The target is UDP-2,3-diacylglucosamine hydrolase from Betaproteobacteria.

Target sequence: MLTIAGTARFISDLHLRAERPDLTARFAAFLADTAAAKIEALFILGDLFEYWIGDDDLADPFNAQVCKLLRDLADRGTRIYFIAGNRDFLIGGTFAAAAGMRLLSDVETVGAGGTATLLMHGDTVCTDDIPYQEFRRMVRSPDWQRTFLARPLAERRAEVENLRRRSAEAMQGKTAAIMDANNASIREALTAHGCTRLIHGHTHRPGHEVIQLASGNAERWVLSDWDTGRGDALEIDAAGIRRIDLSA

Starting nanobody, numbered sequentially: EVQLLESGGGLVQPGGSLRLSCAASGRTLSDATMGWFRQAPGKGREFVATIFWLNGRAYYGDSVKGRFTISRDNSKNTAYLQMNSLRAEDTAVYYCAARFFPWGDFYDPELYYYWGQGTQVTVSS

Computed backbone of the complex, before any changes:
């Protein structure tokens, strides 16, 4: 189990992309503050990028910019950890090494502020959406990924470009519906890992709640997505856990 | 570039059956999600069925569940839609579609970028 003796910070669902330089600027400011505050560890709980098509896309100027921001933080002494989300699970060892971050498993346990804390992106506990869970298993399989990543980079880039163009054309009132997390699955995960705190993203419904387990109470903290007027981080130290508002 | 060619449409009486085929060429299909959509006159495209090429898992729209079956044949690079117990409401142009990326809802026709030209199915007495 990872143990953080000092202060840890947690973010997720930034969905960074070249078309949103305001979000990239917010990220840069957050990382600068993180360095200035001498934060020991930063955990990124997935969906850092809107799309990631493979580490051979690192030469893209926008991807290189984000990589450099992370590298600069790591060079100043913050340990950076990454759990893949449903948008950027194709991030691999080449990007991680360049950015100065360590890839974690889909579900991780961290000792922070004296509390065993369970970390995940959050999509794995949306178990009511059975077709999504089966799709998730397929696209995270080595066979699927090998085929996708073997396609020429230009073809993969064109698919993303088409997705972004269609999203722009349908922007009026169109949003992706995200299934909420299943309460029984959350209790099961907390119990199975011996944790009394869960931090995750994915649902885009930031909040904090108490969860009753057979062994006693636990708490669930959900991170915000980043957008105009929305965004946050969580911070844990010896005094406890708190939310940092990044919406401005 | 992927080419999709539908066949098997036609005129059928209510209660009858048809089998549509979608032959794919030009690309390895292992990472494909393939689907069937239909468009009745004056209406938008409706999700009918989808299949994950790698493992053969299939999902269906509510209006066709229990009556239609999607399948695929790796050796022929072909997806099939078996349509049973056809109704007048099933009359439409049926389109085969494919996508090769792992994001977004697979029920949404706007998230499929490769389309066939369509085949007409008419259910009439």
């Amino acid at each position: 189990m990872l143990t953080i003796a000092g202060t840890a910070r947690f973010i997720s669902d930034l969905h960074l992309r070249a078309e949103r330089p305001d979000l990239t600027a917010r990220f840069a400011a957050f990382l600068a503050d993180t360095a200035a505050a001498k934060i020991e560890a930063l955990f990124i709980l997935g969906d850092l990028f809107e799309y990631w098509i493979g580490d051979d896309d690192l030469a893209d100027p926008f991807n290189a910019q984000v990589c450099k921001l992370l590298r600069d933080l790591a060079d100043r002494g913050t340990r950076i950890y990454f759990i893949a989300g449903n948008r950027d699970f194709l991030i691999g060892g080449t990007f991680a090494a360049a950015a100065g971050m360590r890839l974690l498993s889909d579900v991780e346990t961290v000792g922070a502020g004296g509390t065993a804390t369970l970390l995940m992106h959050g999509d794995t506990v949306c178990t009511d959406d059975i077709p999504y869970q089966e799709f998730r298993r397929m696209v995270r399989s080595p066979d699927w990924q090998r085929t996708f990543l073997a396609r020429p980079l230009a073809e993969r880039r064109a698919e993303v470009e088409n997705l972004r163009r269609r999203s722009a054309e349908a922007m009026q009132g169109k949003t992706a519906a995200i299934m909420d997390a299943n309460n029984a699955s959350i209790r099961e995960a907390l119990t199975a890992h011996g944790c009394t705190r869960l931090i995750h993203g994915h649902t885009h419904r930031p909040g904090h709640e108490v969860i009753q387990l057979a062994s006693g109470n636990a708490e669930r903290w959900v991170l915000s997505d980043w957008d105009t007027g929305r965004g946050d981080a969580l911070e844990i130290d010896a005094a406890g856990i708190r939310r940092i508002d990044l919406s401005a | 570039e992927v080419q999709l060619l539908e066949s098997g449409g036609g005129l059928v009486q209510p209660g009858g059956s048809l089998r549509l085929s979608c032959a794919a060429s030009g690309r390895t299909l292992s990472d494909a999600t393939m689907g069937w959509f239909r468009q009745a006159p004056g209406k938008g495209r409706e999700f009918v069925a989808t299949i994950f090429w790698l493992n053969g898992r299939a999902y269906y729209g509510d209006s066709v569940k229990g009556r239609f079956t999607i399948s695929r044949d790796n050796s022929k690079n072909t997806a099939y839609l078996q349509m049973n117990s056809l109704r007048a409401e099933d009359t439409a142009v049926y389109y085969c579609a494919a996508r090769f990326f792992p994001w977004g809802d697979f029920y949404d026709p706007e998230l499929y970028y490769y389309w066939g030209q369509g085949t007409q199915v008419t259910v009439s007495s």

All structures and binding outcomes described here come from computation rather than measurement.

Problem: Binder Tyr113, in CDR3, rests against target Asn162. How does Tyr113 to Arg fare?

Solution: It ranks worse, so the starting design remains the running best. Arginine contacts target Ala158 instead, and its flexible, charged chain may suit this helical surface less well.

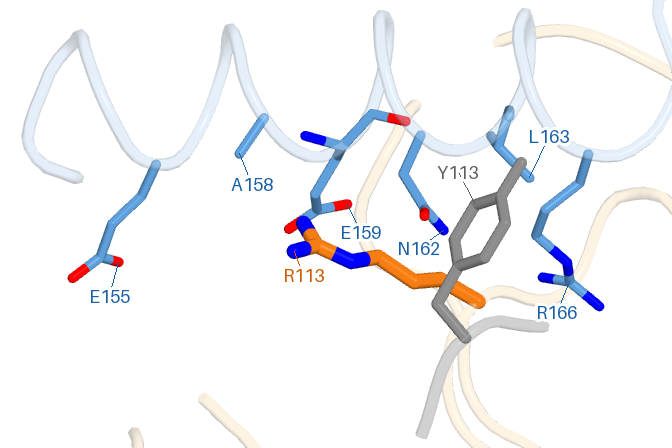
Tyr113 to Arg, with the old side chain gray, the new one orange, and target residues including Ala158 and Asn162 blue. Only one of the repeated predictions is pictured each time, with dashes for its possible hydrogen bonds; the discussion ignores those that don't recur across predictions.

Problem: Binder Phe100, in CDR3, lies against target Arg151. What follows from Phe100 to Tyr?

Solution: The calculation disfavors it, and Phe100 stays. Tyrosine touches target Arg151 and Glu159, but binder Ser30 loses target Thr147. The added hydroxyl may be costly to bury.

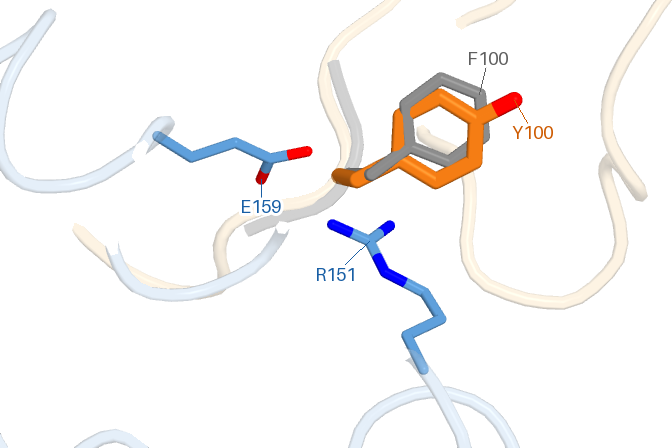
Phe100 to Tyr beside target Arg151 and Glu159.

Problem: What if the same ring on target Arg151 gives way to a flexible chain, through Phe100 to Met?

Solution: This is expected to reduce affinity and is dropped. Methionine trades target Arg151 for Glu159, and binder Ser30 again loses target Thr147. A flat ring probably makes a better partner for arginine.

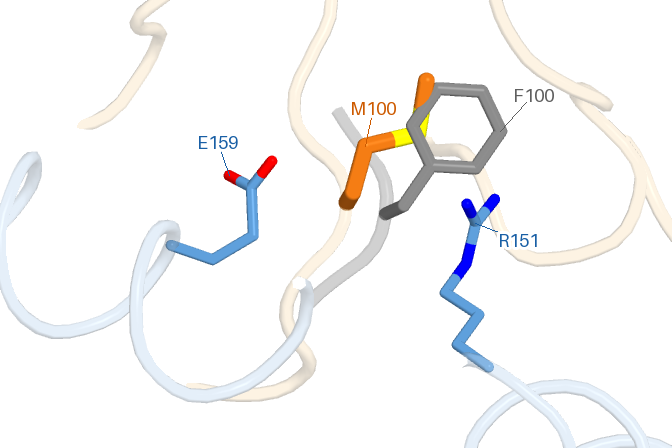
Phe100 to Met beside target Arg151 and Glu159.

Problem: Binder Leu54, in CDR2, touches target Met138, Asp143 and Trp144. What does Leu54 to Phe do?

Solution: It is predicted to stabilize the complex and joins the running best. Phenylalanine keeps the same neighbors, perhaps filling the space between them more fully. Among other shifts, binder Phe100 reaches target Glu159, while binder Asp31 loses a backbone hydrogen bond to target Trp144.

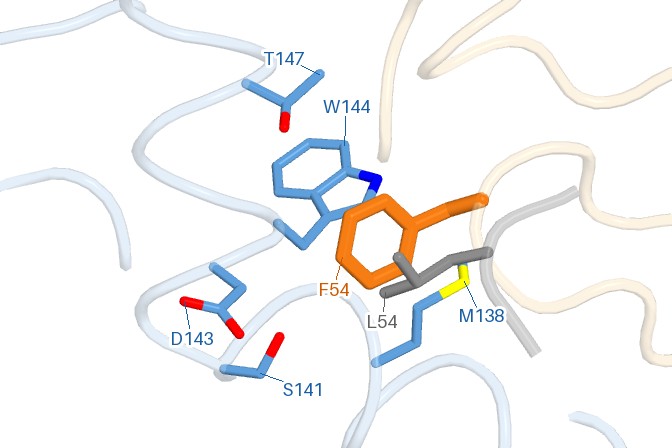
Leu54 to Phe among target Met138, Asp143 and Trp144.

Problem: Binder Asp105, in CDR3, only grazes target Lys174. How does Asp105 to Pro compare?

Solution: The calculation favors it, and it is carried forward. Proline makes no persistent target contact in this round, so contacts do not explain the gain. It may stiffen the loop in a useful shape.

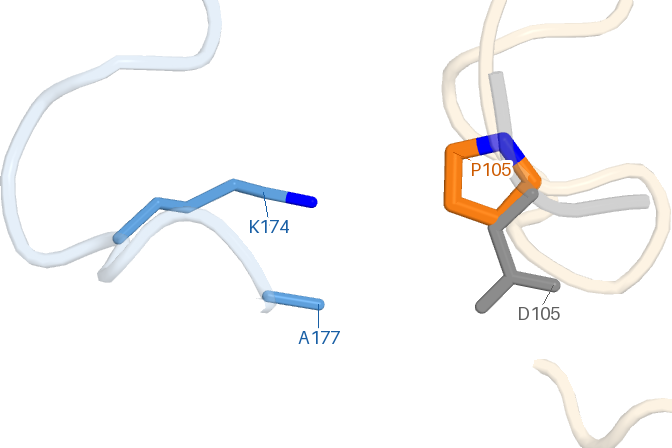
Asp105 to Pro near target Lys174 and Ala177.

Problem: Binder Asp31, in CDR1, touches target Trp144 and Phe148 and forms a salt bridge with Arg151. What is the effect of Asp31 to Thr?

Solution: The substitution is predicted to be harmless but brings no clear gain, so Asp31 stays. Threonine contacts target Trp144, Thr147 and Phe148 and hydrogen-bonds to Arg151, which may offset the missing salt bridge.

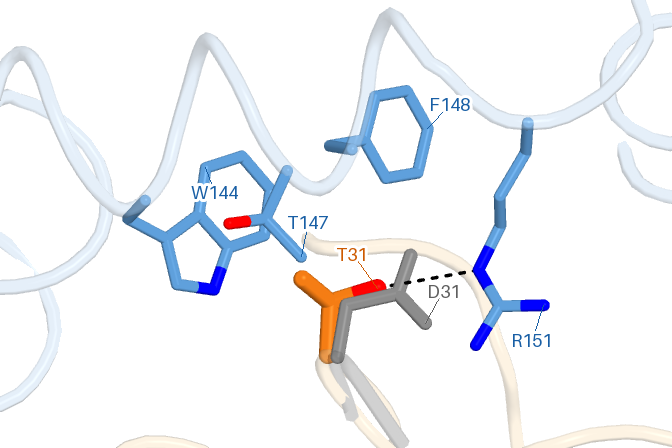
Asp31 to Thr with target Trp144, Thr147, Phe148 and Arg151.

Problem: Binder Phe54 sits against target Met138, Asp143 and Trp144. With binder Pro105 now present, what does Phe54 to Leu do?

Solution: The reversal ranks worse, and Phe54 is retained. Leucine touches the same residues, again suggesting that the larger aromatic surface fits this patch better.

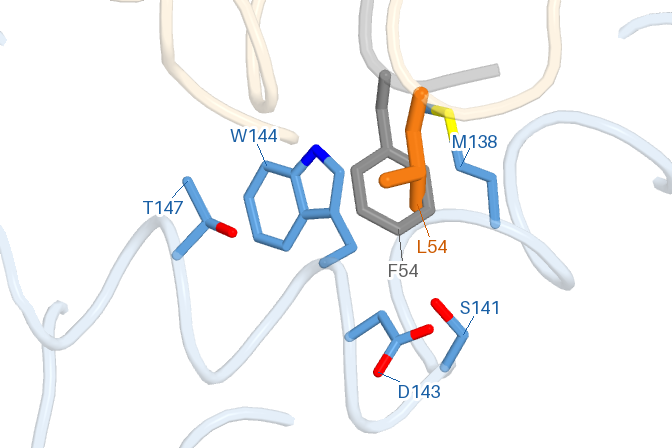
Phe54 to Leu among target Met138, Asp143 and Trp144.

Problem: In CDR3, binder Phe101 contacts target Glu159 and Leu163, while binder Tyr113 contacts target Asn162. How do Phe101 to Gly and Tyr113 to Ala fare together?

Solution: The pair is expected to enhance affinity, and both enter the running best. Binder Gly101 and Phe100 gain backbone hydrogen bonds to target Glu159, and binder Ala113 now lies against target Glu159 and Leu163. Removing bulk may let the loop settle closer to this helix, though neither substitution can be credited alone.

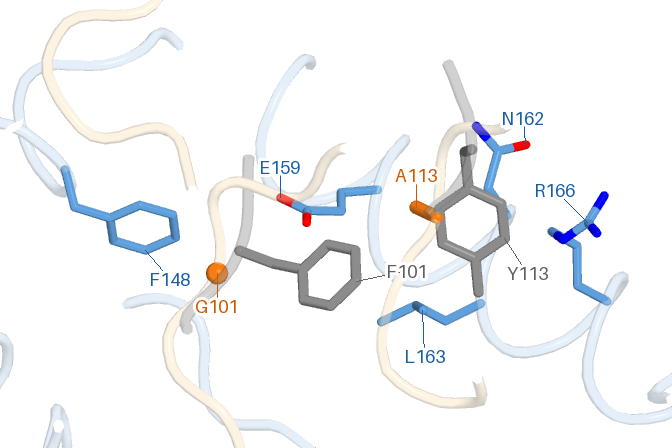
Phe101 to Gly and Tyr113 to Ala with target Glu159, Asn162 and Leu163.

Problem: Binder Thr28, in CDR1, makes a backbone hydrogen bond to target Arg151. What comes of Thr28 to Ile?

Solution: The design ranks about the same, and Thr28 stays. Isoleucine preserves the bond, which presumably depends little on the side chain.

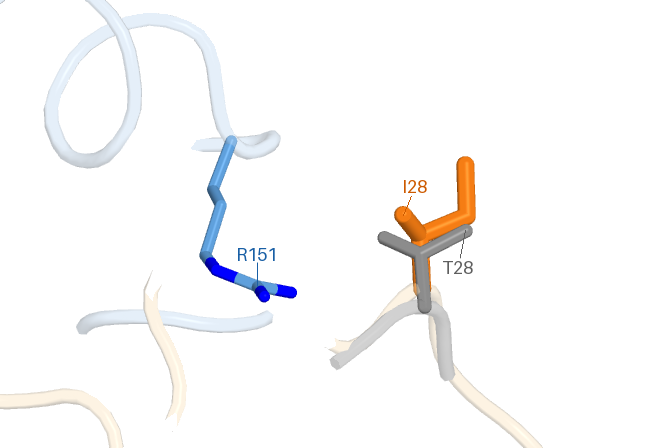
Thr28 to Ile beside target Arg151.

Problem: Binder Pro109, in CDR3, has no lasting contact with the target. What does Pro109 to Asn do?

Solution: It is predicted to be neutral and is not adopted. Asparagine finds no regular partner either, and the loop apparently does not need proline's rigidity here.

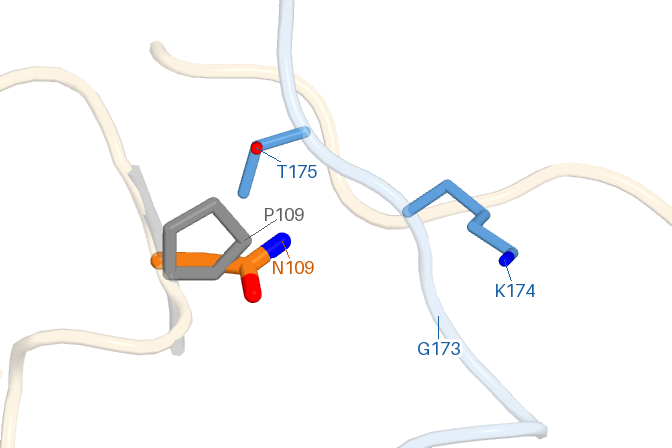
Pro109 to Asn near target Gly173, Lys174 and Thr175.

Problem: Binder Thr33, in CDR1, brushes target Phe135. Binder Trp103, in CDR3, sits among target Tyr51, Ile53, Arg87, Phe148, Glu159, Val160 and Leu163, with hydrogen bonds involving backbone atoms to target Trp52 and Arg87. What happens with Thr33 to Leu plus Trp103 to Leu?

Solution: The pair is predicted to destabilize the complex greatly and is discarded. The binder can no longer be placed reliably, so its new contacts are unknown. Leucine probably cannot fill the tryptophan's pocket and lacks its hydrogen-bond donor, although the substitution at position 33 may contribute.

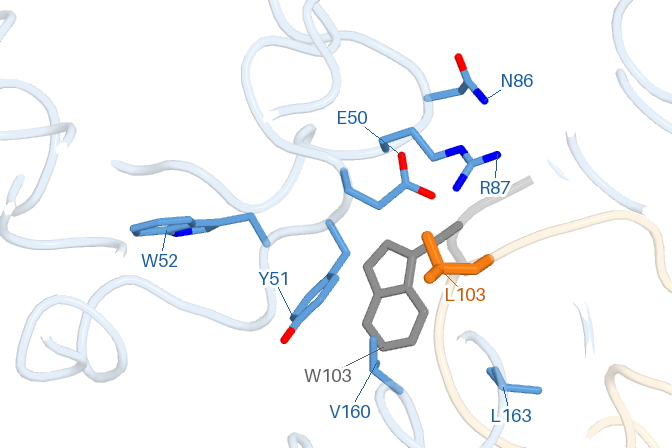
Trp103 to Leu with target Tyr51, Trp52, Arg87, Val160 and Leu163.

Problem: Binder Arg57, in CDR2, forms a salt bridge with target Glu134. Binder Glu110, in CDR3, skims target Leu163 and Ala170. How does Arg57 to Gly with Glu110 to Phe compare?

Solution: The combination is disfavored by the calculation, leaving the running best unchanged. Glycine loses the salt bridge, phenylalanine only grazes target Arg166, and binder Gly101 and Trp103 each lose a hydrogen bond. The missing charge pair is a plausible cause, but it is not tested alone.

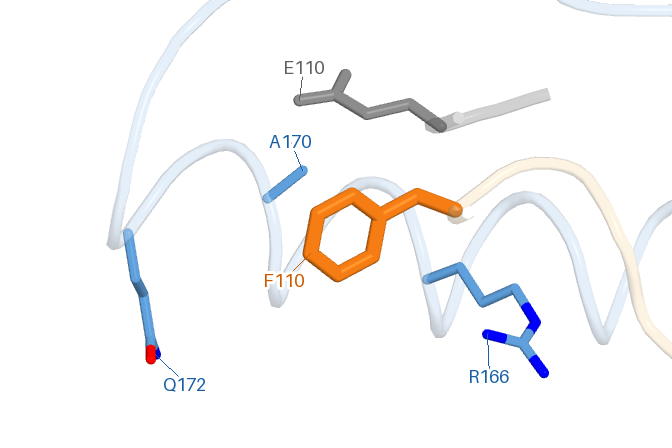
Glu110 to Phe near target Arg166, Ala170 and Gln172.

Problem: Binder Thr33 lightly touches target Phe135, and binder Arg57 pairs with target Glu134. What results from Thr33 to Val with Arg57 to Asp?

Solution: Together they are predicted to be harmful, and neither is kept. Valine still brushes target Phe135, but aspartate has no stable partner, and binder Tyr59 loses its hydrogen bond to target Glu134. That acidic residue probably prefers a positive neighbor, though valine could share the blame.

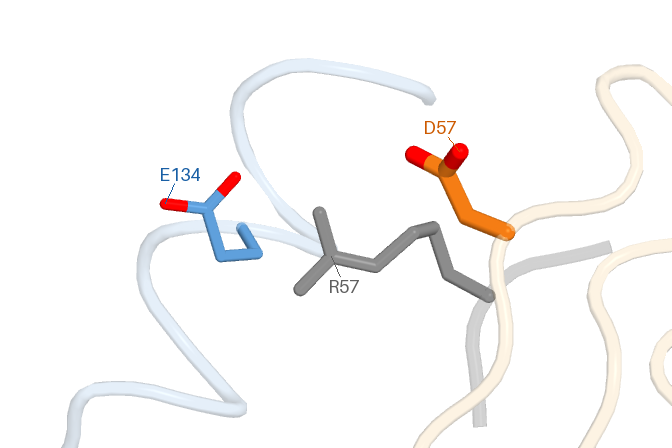
Arg57 to Asp beside target Glu134.

Problem: Binder Phe100 now contacts target Arg151 and Glu159, with a backbone hydrogen bond to the latter. How does Phe100 to Gln fare?

Solution: It ranks worse, so Phe100 remains. Glutamine keeps the backbone bond and the contact with target Arg151 but loses the packing against Glu159. Taken with the tyrosine and methionine rounds, this suggests a preference for a nonpolar aromatic ring.

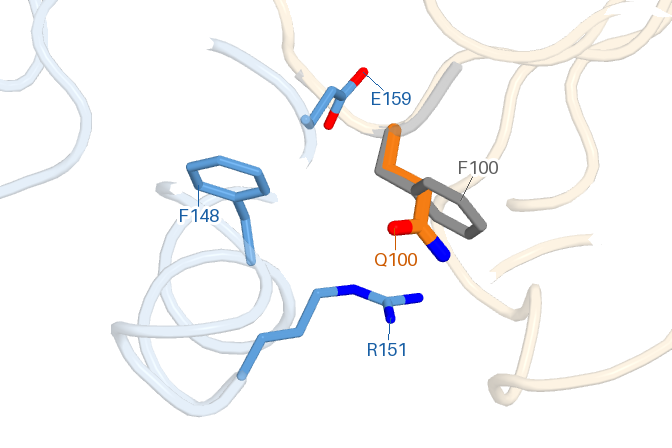
Phe100 to Gln with target Phe148, Arg151 and Glu159.

The best design overall carries Leu54 to Phe, Phe101 to Gly, Asp105 to Pro and Tyr113 to Ala. It ranks far better than the start, and its interface is predicted with confidence.

Final sequence: EVQLLESGGGLVQPGGSLRLSCAASGRTLSDATMGWFRQAPGKGREFVATIFWFNGRAYYGDSVKGRFTISRDNSKNTAYLQMNSLRAEDTAVYYCAARFGPWGPFYDPELYAYWGQGTQVTVSS

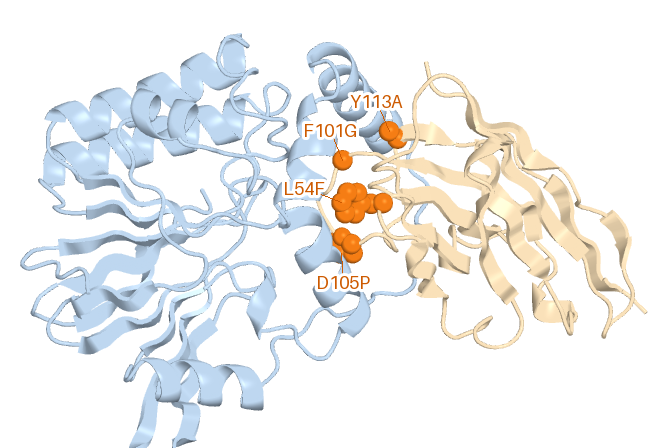
The whole final complex, with the target pale blue, the binder pale orange and the substituted side chains as orange spheres.

The predictions favor a binder anchored by hydrophobic CDR3 residues. Binder Trp103 occupies the pocket lined by target Tyr51, Ile53, Val160 and Leu163, while binder Pro102 meets target Phe89, Val139 and Trp144. Phenylalanine is the preferred residue among those tried at binder position 100, against target Arg151 and Glu159, and at binder position 54, against target Met138 and Trp144.

Around this core, the calculation favors small residues at binder positions 101 and 113 together, proline at 105, and probably a positive charge at 57 facing target Glu134. Binder positions 28, 31 and 109 tolerate the substitutions tried. The predictions argue against replacing binder Phe100, returning to leucine at 54 or placing arginine at 113 and, on the evidence of paired substitutions only, against giving up Trp103 or Arg57.